A phenylalanine on a short helix, surrounded by arginines, lysines and a pair of acidic residues, is the most distinctive feature of this site on a Helicobacter protein containing a class 1 helix-hairpin-helix DNA-binding motif. The binder is a 79-residue helical minibinder.

Target sequence: MLYLYKSYLRIYIKWIKILVLMSGFLFAGFNFNTATKEELMGIKGIGEVKADAILEYREQREIKRVEDLLFIRGFGKKSVENIKEYLNTIEQKEVKEQ

Starting binder sequence: SEAEELALLMLDGLQKISAVAKEPELSEDDRDWIENAIELLRVKIKESERMPGTEEARELARYLREGIKEIEAEAKEKQ

Here is the predicted structure of the unmutated complex.
């Protein structure tokens, strides 16, 4: 197991870096890893309990996509989709006002 | 961003889902979460397999899929 994952990790690091560069800004809007608790609670559907859960989760794991919230106990598929739609709406509004 | 982070994410995800599935009482919300978290884990496994691959990637995917089967069996027994 341990030797297997070390070999796997080395090869995957090379290809993931290429994938990220080709993908560009897959998650270019809101950043769950640097947002304050107040900014998290500003998202419709995220209250204090969910914001605290995000803060706790990100201490161990980086949140790269909104869908990654499904690994956090308490986040359902519907709530994640609603959050995704809300964030997309805000990003589109900001782009048009530029 | 890195293969190491993806592998650790998947292993950590499997461990967390397993821990919840082993709790003596599972609410319907917990069961729904387990199902959705397993679905996300399966998606991540497929993403890792689609990269120009190695035998090690396939072995990790096999390990993770066996872990999922064990979690599903445990959650089903508590229904």
């Amino acid at each position: 197991m341990l030797y297997l994952y070390k070999s796997y990790l080395r090869i995957y690091i090379k290809w993931i870096k290429i994938l990220v560069l080709m993908s560009g800004f897959l998650f270019a809007g809101f950043n769950f890893n640097t947002a304050t608790k107040e900014e998290l609670m500003g998202i419709k559907g995220i209250g204090e309990v969910k914001a605290d859960a995000i803060l706790e989760y990100r201490e161990q794991r980086e949140i790269k996509r909104v869908e990654d919230l499904l690994f956090i106990r308490g986040f359902g598929k519907k709530s994640v989709e609603n959050i995704k739609e809300y964030l997309n709406t805000i990003e589109q509004k900001e782009v048009k006002e530029q | 961003s890195e293969a190491e982070e993806l592998a650790l994410l998947m292993l950590d995800g499997l461990q967390k889902i397993s821990a919840v599935a082993k709790e003596p009482e599972l609410s319907e919300d917990d069961r729904d979460w387990i199902e959705n978290a397993i679905e996300l884990l399966r998606v991540k496994i497929k993403e890792s397999e689609r990269m120009p691959g190695t035998e090690e990637a396939r072995e990790l995917a096999r390990y993770l899929r066996e872990g999922i089967k064990e979690i599903e069996a445990e959650a089903k027994e508590k229904q």

All structures and effects on binding described here are computed, and none is measured. Each variant is compared with the parent sequence, meaning the best design up to that point.

K44R exchanges one positive side chain for another in helix 2 of the binder. The starting design has no reliable placement on the target, so no contacts can be assigned to its Lys44. The substitution is predicted to be deleterious and is not kept. The variant cannot be placed reliably either, which leaves the result unexplained.

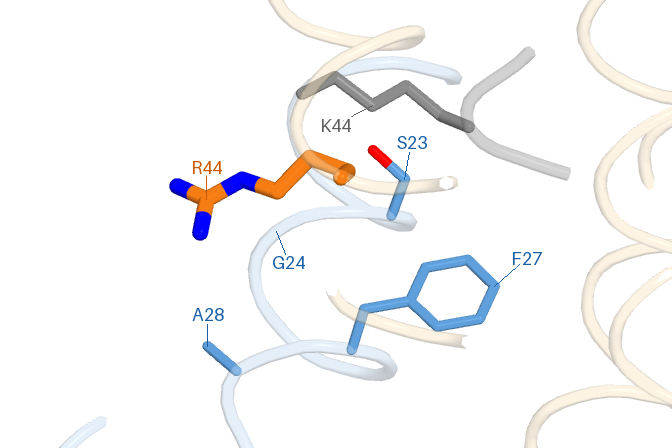
K44R is overlaid near target Ser23, Gly24, Phe27 and Ala28, with the old side chain gray, the new one orange and target residues blue. Each close-up shows one of several predicted models, with close polar atoms joined by dashes; some don't hold up in repeat predictions, and the text doesn't count them.

V20Q puts a polar amide in helix 1 of the binder, where Val20 has no assignable partner. The prediction is deleterious, and valine stays. The binding mode remains uncertain and offers no structural reason.

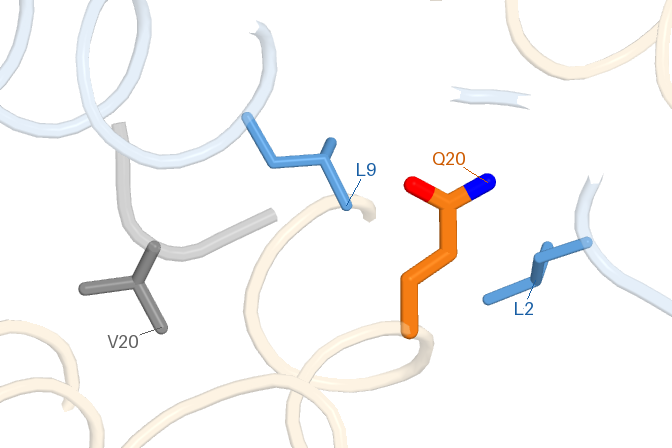
V20Q is shown as an overlay with target Leu2 and Leu9.

K44T replaces binder Lys44, whose contacts are still undefined, with a short, uncharged residue. This too is predicted to be deleterious and is dropped. Threonine generally suits helices less well than lysine, but there is no dependable complex in which to examine it.

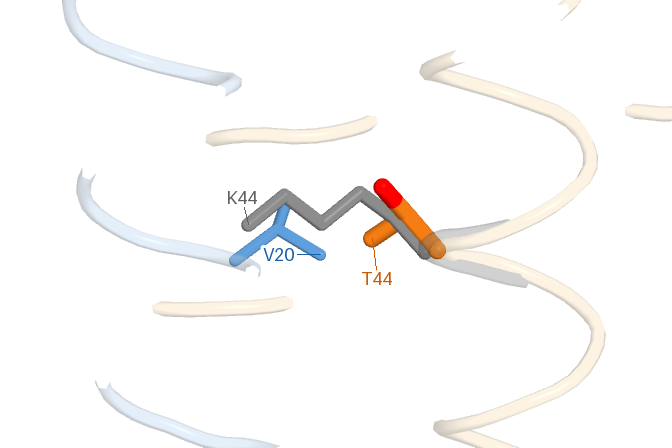
K44T is shown as an overlay beside target Val20.

S48Y introduces an aromatic ring in helix 2 at binder Ser48, which likewise has no known partner. It is predicted to be strongly beneficial and becomes the parent sequence. The binder now has a defined position on the target, yet its Tyr48 makes no consistent contact there. The effect may be indirect, perhaps through the packing of the binder's own helices.

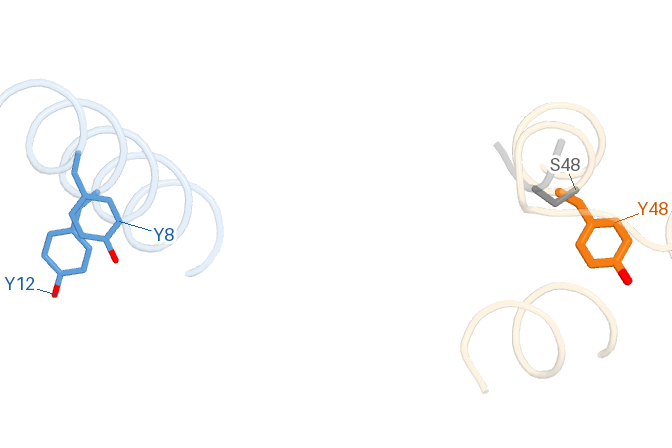
S48Y is shown with target Tyr8 and Tyr12.

D30W/N36Q/E39D changes three positions in helix 2. Binder Asp30 forms a salt bridge with target Arg73, binder Asn36 grazes target Leu70, Gly76 and Lys77, and binder Glu39 has no lasting partner. Together the substitutions are predicted to be strongly deleterious, and none is kept. The variant has no reliable placement. Loss of the salt bridge is a plausible cause, although the three effects cannot be separated.

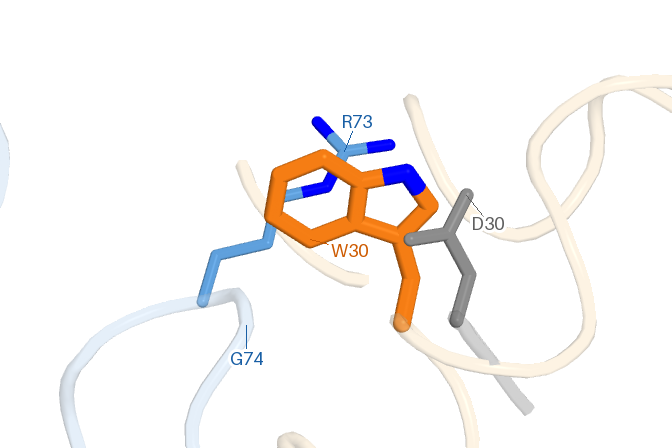
D30W is overlaid on the parent complex with target Arg73 and Gly74.

D30Y alters only the binder aspartate that pairs with target Arg73. The predicted effect is strongly deleterious, so Asp30 stays. Again the complex becomes uncertain. An aromatic ring can stack against arginine, but here it appears to be a poor replacement for a negative charge.

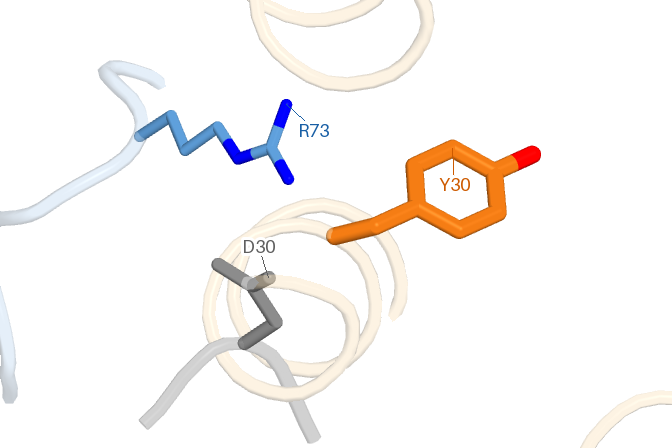
D30Y is overlaid on the parent complex beside target Arg73.

L8W/E23N/L40W spans helix 1, the following loop and helix 2. Binder Leu8 lightly touches target Arg61, binder Glu23 forms a salt bridge with target Arg73, and binder Leu40 rests against target Asp68, Leu70 and Phe71. This combination is predicted to be strongly deleterious and is discarded. No new contacts can be trusted. The missing charge, crowding by the tryptophans, or both could be responsible.

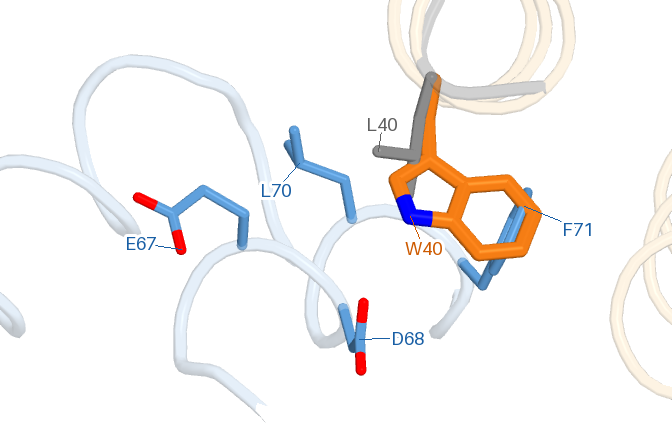
L40W is overlaid on the parent complex with target Glu67, Asp68, Leu70 and Phe71.

L9F enlarges binder Leu9, a helix 1 residue lying against target Arg61 and Phe71. The change is predicted to be deleterious, and leucine is retained. The new ring contacts target Asp68 and Phe71 but leaves Arg61. Elsewhere, binder Lys16 reaches target Tyr57, and target Phe71 gains binder Ala37 as a partner while losing binder Lys44. The ring may shift the helices into a less favorable fit despite the added contacts.

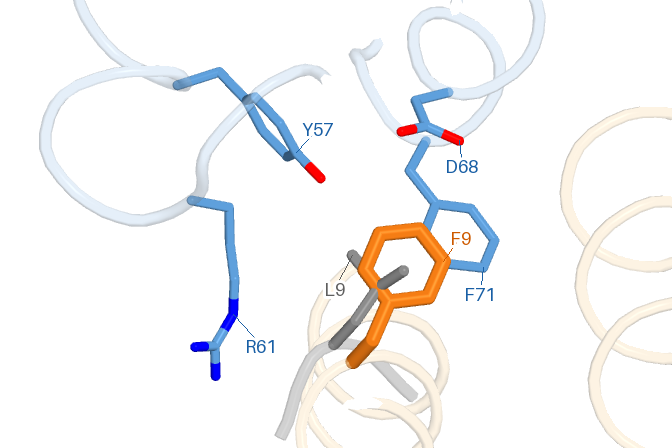
L9F is shown with target Tyr57, Arg61, Asp68 and Phe71.

G13M adds a long, flexible side chain in helix 1, where binder Gly13 only brushes target Phe71. The variant is predicted to be deleterious and is set aside. Methionine does pack against that ring, so the contacts alone do not explain the result. The cost of immobilizing a flexible chain may outweigh the extra packing.

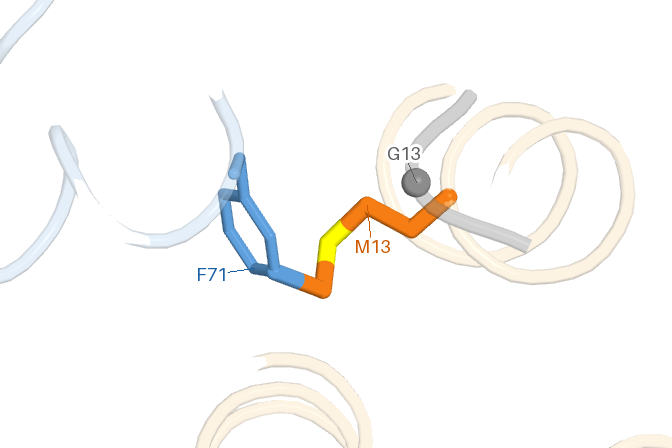
G13M is shown beside target Phe71.

E23T removes the charge from binder Glu23, the loop residue paired with target Arg73. A strongly deleterious effect is predicted, and the parent sequence stands. The binder no longer settles in a defined position. Taken with D30Y, this suggests that the target arginine needs both of its acidic partners.

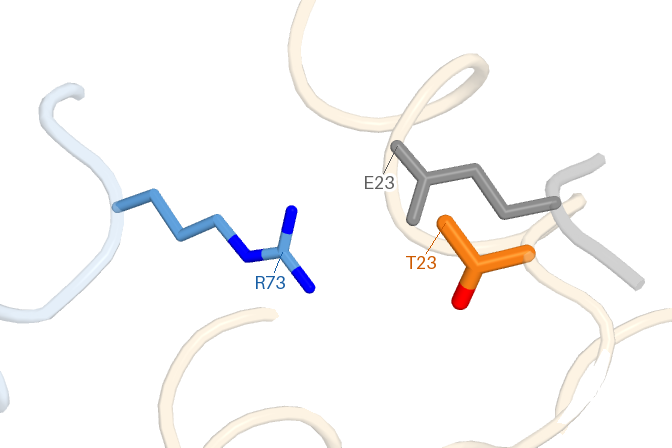
E23T is shown beside target Arg73.

G13I places a branched hydrophobic residue at binder Gly13, with its marginal contact to target Phe71. This substitution is predicted to be beneficial and is carried forward. Isoleucine packs against the ring, although binder Leu40 loses target Leu70 and binder Leu41 loses its packing on target Phe71. Methionine reaches the same ring, so the advantage may lie in isoleucine's shorter, more rigid shape.

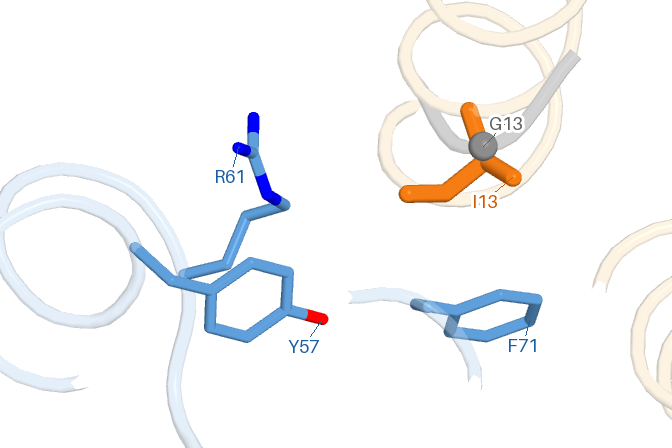
G13I is shown with target Tyr57, Arg61 and Phe71.

L40Y replaces binder Leu40, which now packs only against target Phe71. In this parent sequence it is predicted to be strongly deleterious and is not adopted. The resulting complex is too uncertain to show new contacts. One possibility is that the tyrosine and binder Ile13 compete for room around the target ring.

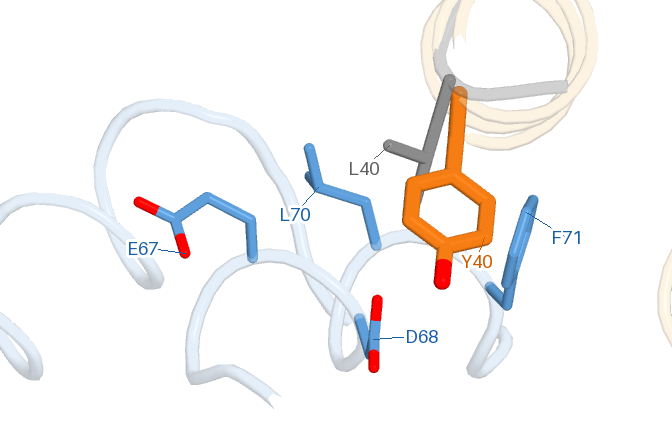
L40Y is overlaid on the parent complex with target Glu67, Asp68, Leu70 and Phe71.

N36S shortens binder Asn36, which lies against target Lys77. The prediction is strongly deleterious, so asparagine remains. Serine contacts target Gly76 and Lys77 and hydrogen bonds to the latter's backbone, while binder Trp33 and Leu40 pick up target Phe75 and Leu70, respectively. However, the salt bridges from binder Glu5 to target Lys64 and from binder Lys44 to target Asp68 disappear. A closer approach at one end of the interface may pull the other end away.

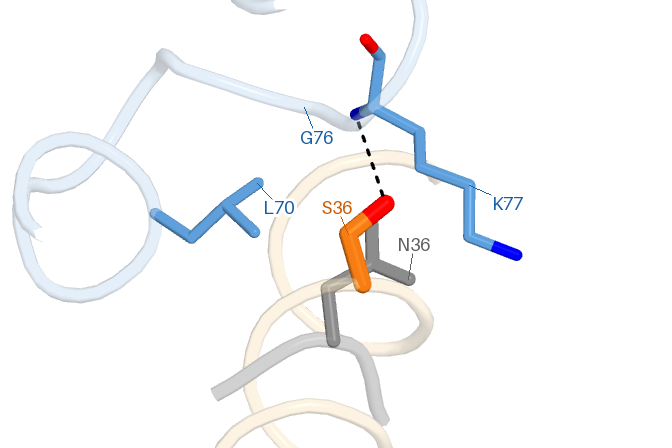
N36S is shown with target Leu70, Gly76 and Lys77.

V20Q is now made in a parent sequence where binder Val20 packs against target Arg73. It is predicted to be strongly deleterious and is dropped. The variant lacks a dependable binding mode. A compact nonpolar residue may support the arginine's side chain better than a longer, polar one.

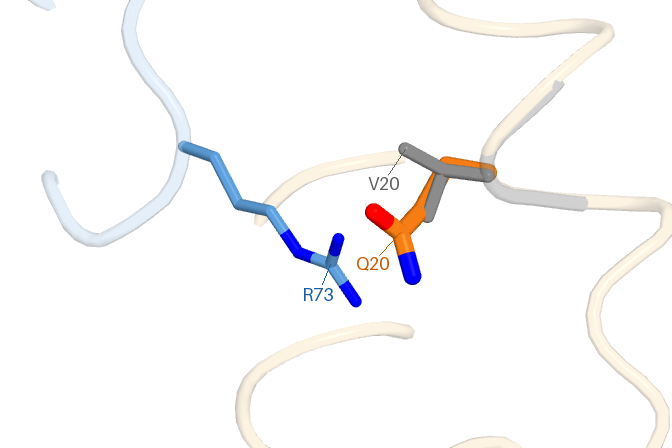
V20Q is overlaid on the parent complex beside target Arg73.

K44R also recurs, with binder Lys44 now forming a salt bridge to target Asp68, touching target Phe71 and sitting near the like charge of target Arg65. Here the substitution is predicted to be beneficial, and it enters the parent sequence. Arginine keeps all of these relationships and also packs against target Arg65. Flat guanidinium groups can stack despite their shared charge, which may explain a benefit that is absent in the poorly placed starting design.

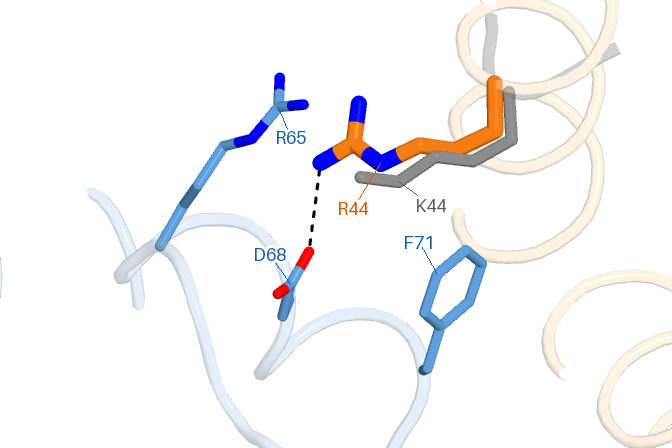
K44R is shown with target Arg65, Asp68 and Phe71.

L9F/D12G/L41V affects helices 1 and 2. Binder Leu9 and Asp12 both lie against target Arg61, the aspartate also forming a salt bridge, and binder Leu41 just reaches target Phe71. The set is predicted to be strongly deleterious and is not kept. Its placement is uncertain. Glycine removes a charge pair and may loosen the helix, but L9F is unfavorable alone in an earlier parent sequence, so no single substitution can be blamed.

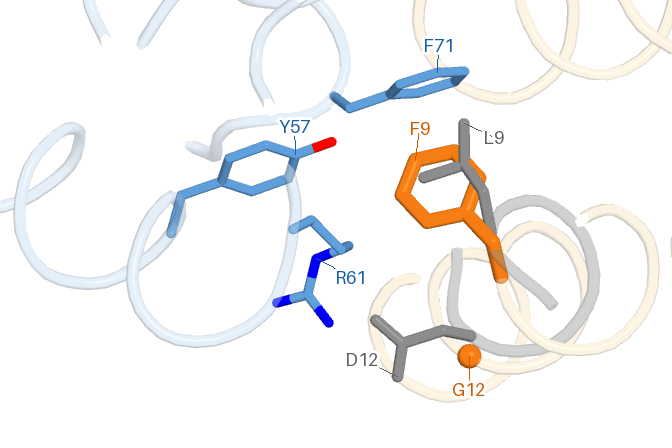
L9F and D12G are overlaid on the parent complex with target Tyr57, Arg61 and Phe71.

I13G/K16R/L40Y changes binder Ile13 and Leu40, both in contact with target Phe71, and binder Lys16, a helix 1 residue pressed against the similarly charged target Arg61. The combination is predicted to be beneficial and is adopted. Binder Arg16 leaves that arginine to pack against target Tyr57 and hydrogen bond to target Gln60. Binder Tyr40 covers target Glu67, Asp68, Leu70 and Phe71, with a hydrogen bond to the aspartate. Target Phe71 makes only slight contact with binder Gly13, gains binder Leu9 and Leu41, and loses binder Arg44.

The contrast with L40Y alone suggests that glycine makes room for the tyrosine to fit. That remains an inference, because binder Arg16 and Arg44 also distinguish the two variants.

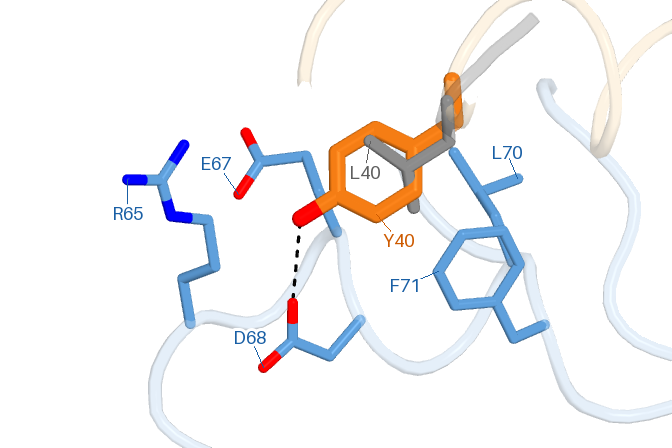
L40Y is shown with target Arg65, Glu67, Asp68, Leu70 and Phe71.

This variant is the best of the series and differs from the start by K16R/L40Y/K44R/S48Y, with binder position 13 back at glycine. Together these substitutions are predicted to be strongly beneficial, and the interface is modelled with confidence.

Final binder sequence: SEAEELALLMLDGLQRISAVAKEPELSEDDRDWIENAIEYLRVRIKEYERMPGTEEARELARYLREGIKEIEAEAKEKQ

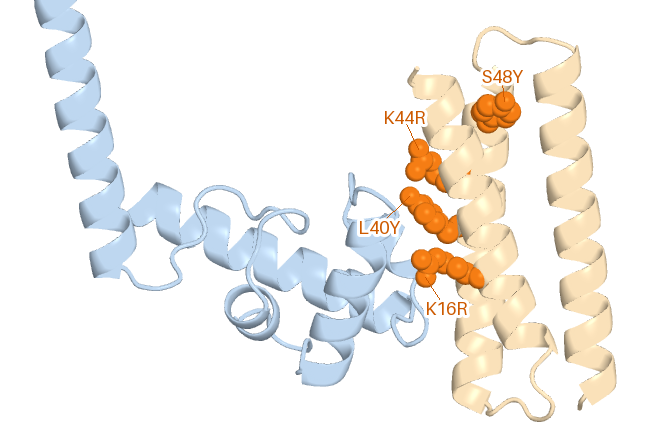
The final complex is shown with the target pale blue, the binder pale orange and the side chains that differ from the start as orange spheres.

The predictions favor a binder that surrounds target Phe71 with hydrophobic side chains, here Leu9, Trp33, Tyr40 and Leu41. Binder Trp33, which is never varied, also hydrogen bonds to the backbone of target Leu70 and Ile72. Sizes around the ring appear coupled: binder Ile13 suits Leu40, whereas binder Tyr40 is favored in the company of Gly13, Arg16 and Arg44. Binder Tyr48 is favored despite having no steady target contact.

Around this core, the predictions favor acidic partners for the target's positive charges. Target Arg73 is held by binder Glu23 and Asp30, with the compact Val20 alongside. Binder Glu5, Asp12, Glu39 and Glu47 pair with target Lys64, Arg61, Lys77 and Arg65, respectively, though none of these is tested alone. Binder arginines suit position 44, opposite target Asp68, and position 16, beside target Tyr57 and Gln60. The computed results argue against removing the charge at binder positions 23 or 30, and against Phe9, Met13, Gln20 or Ser36 in the binder, even where such a residue adds a local contact.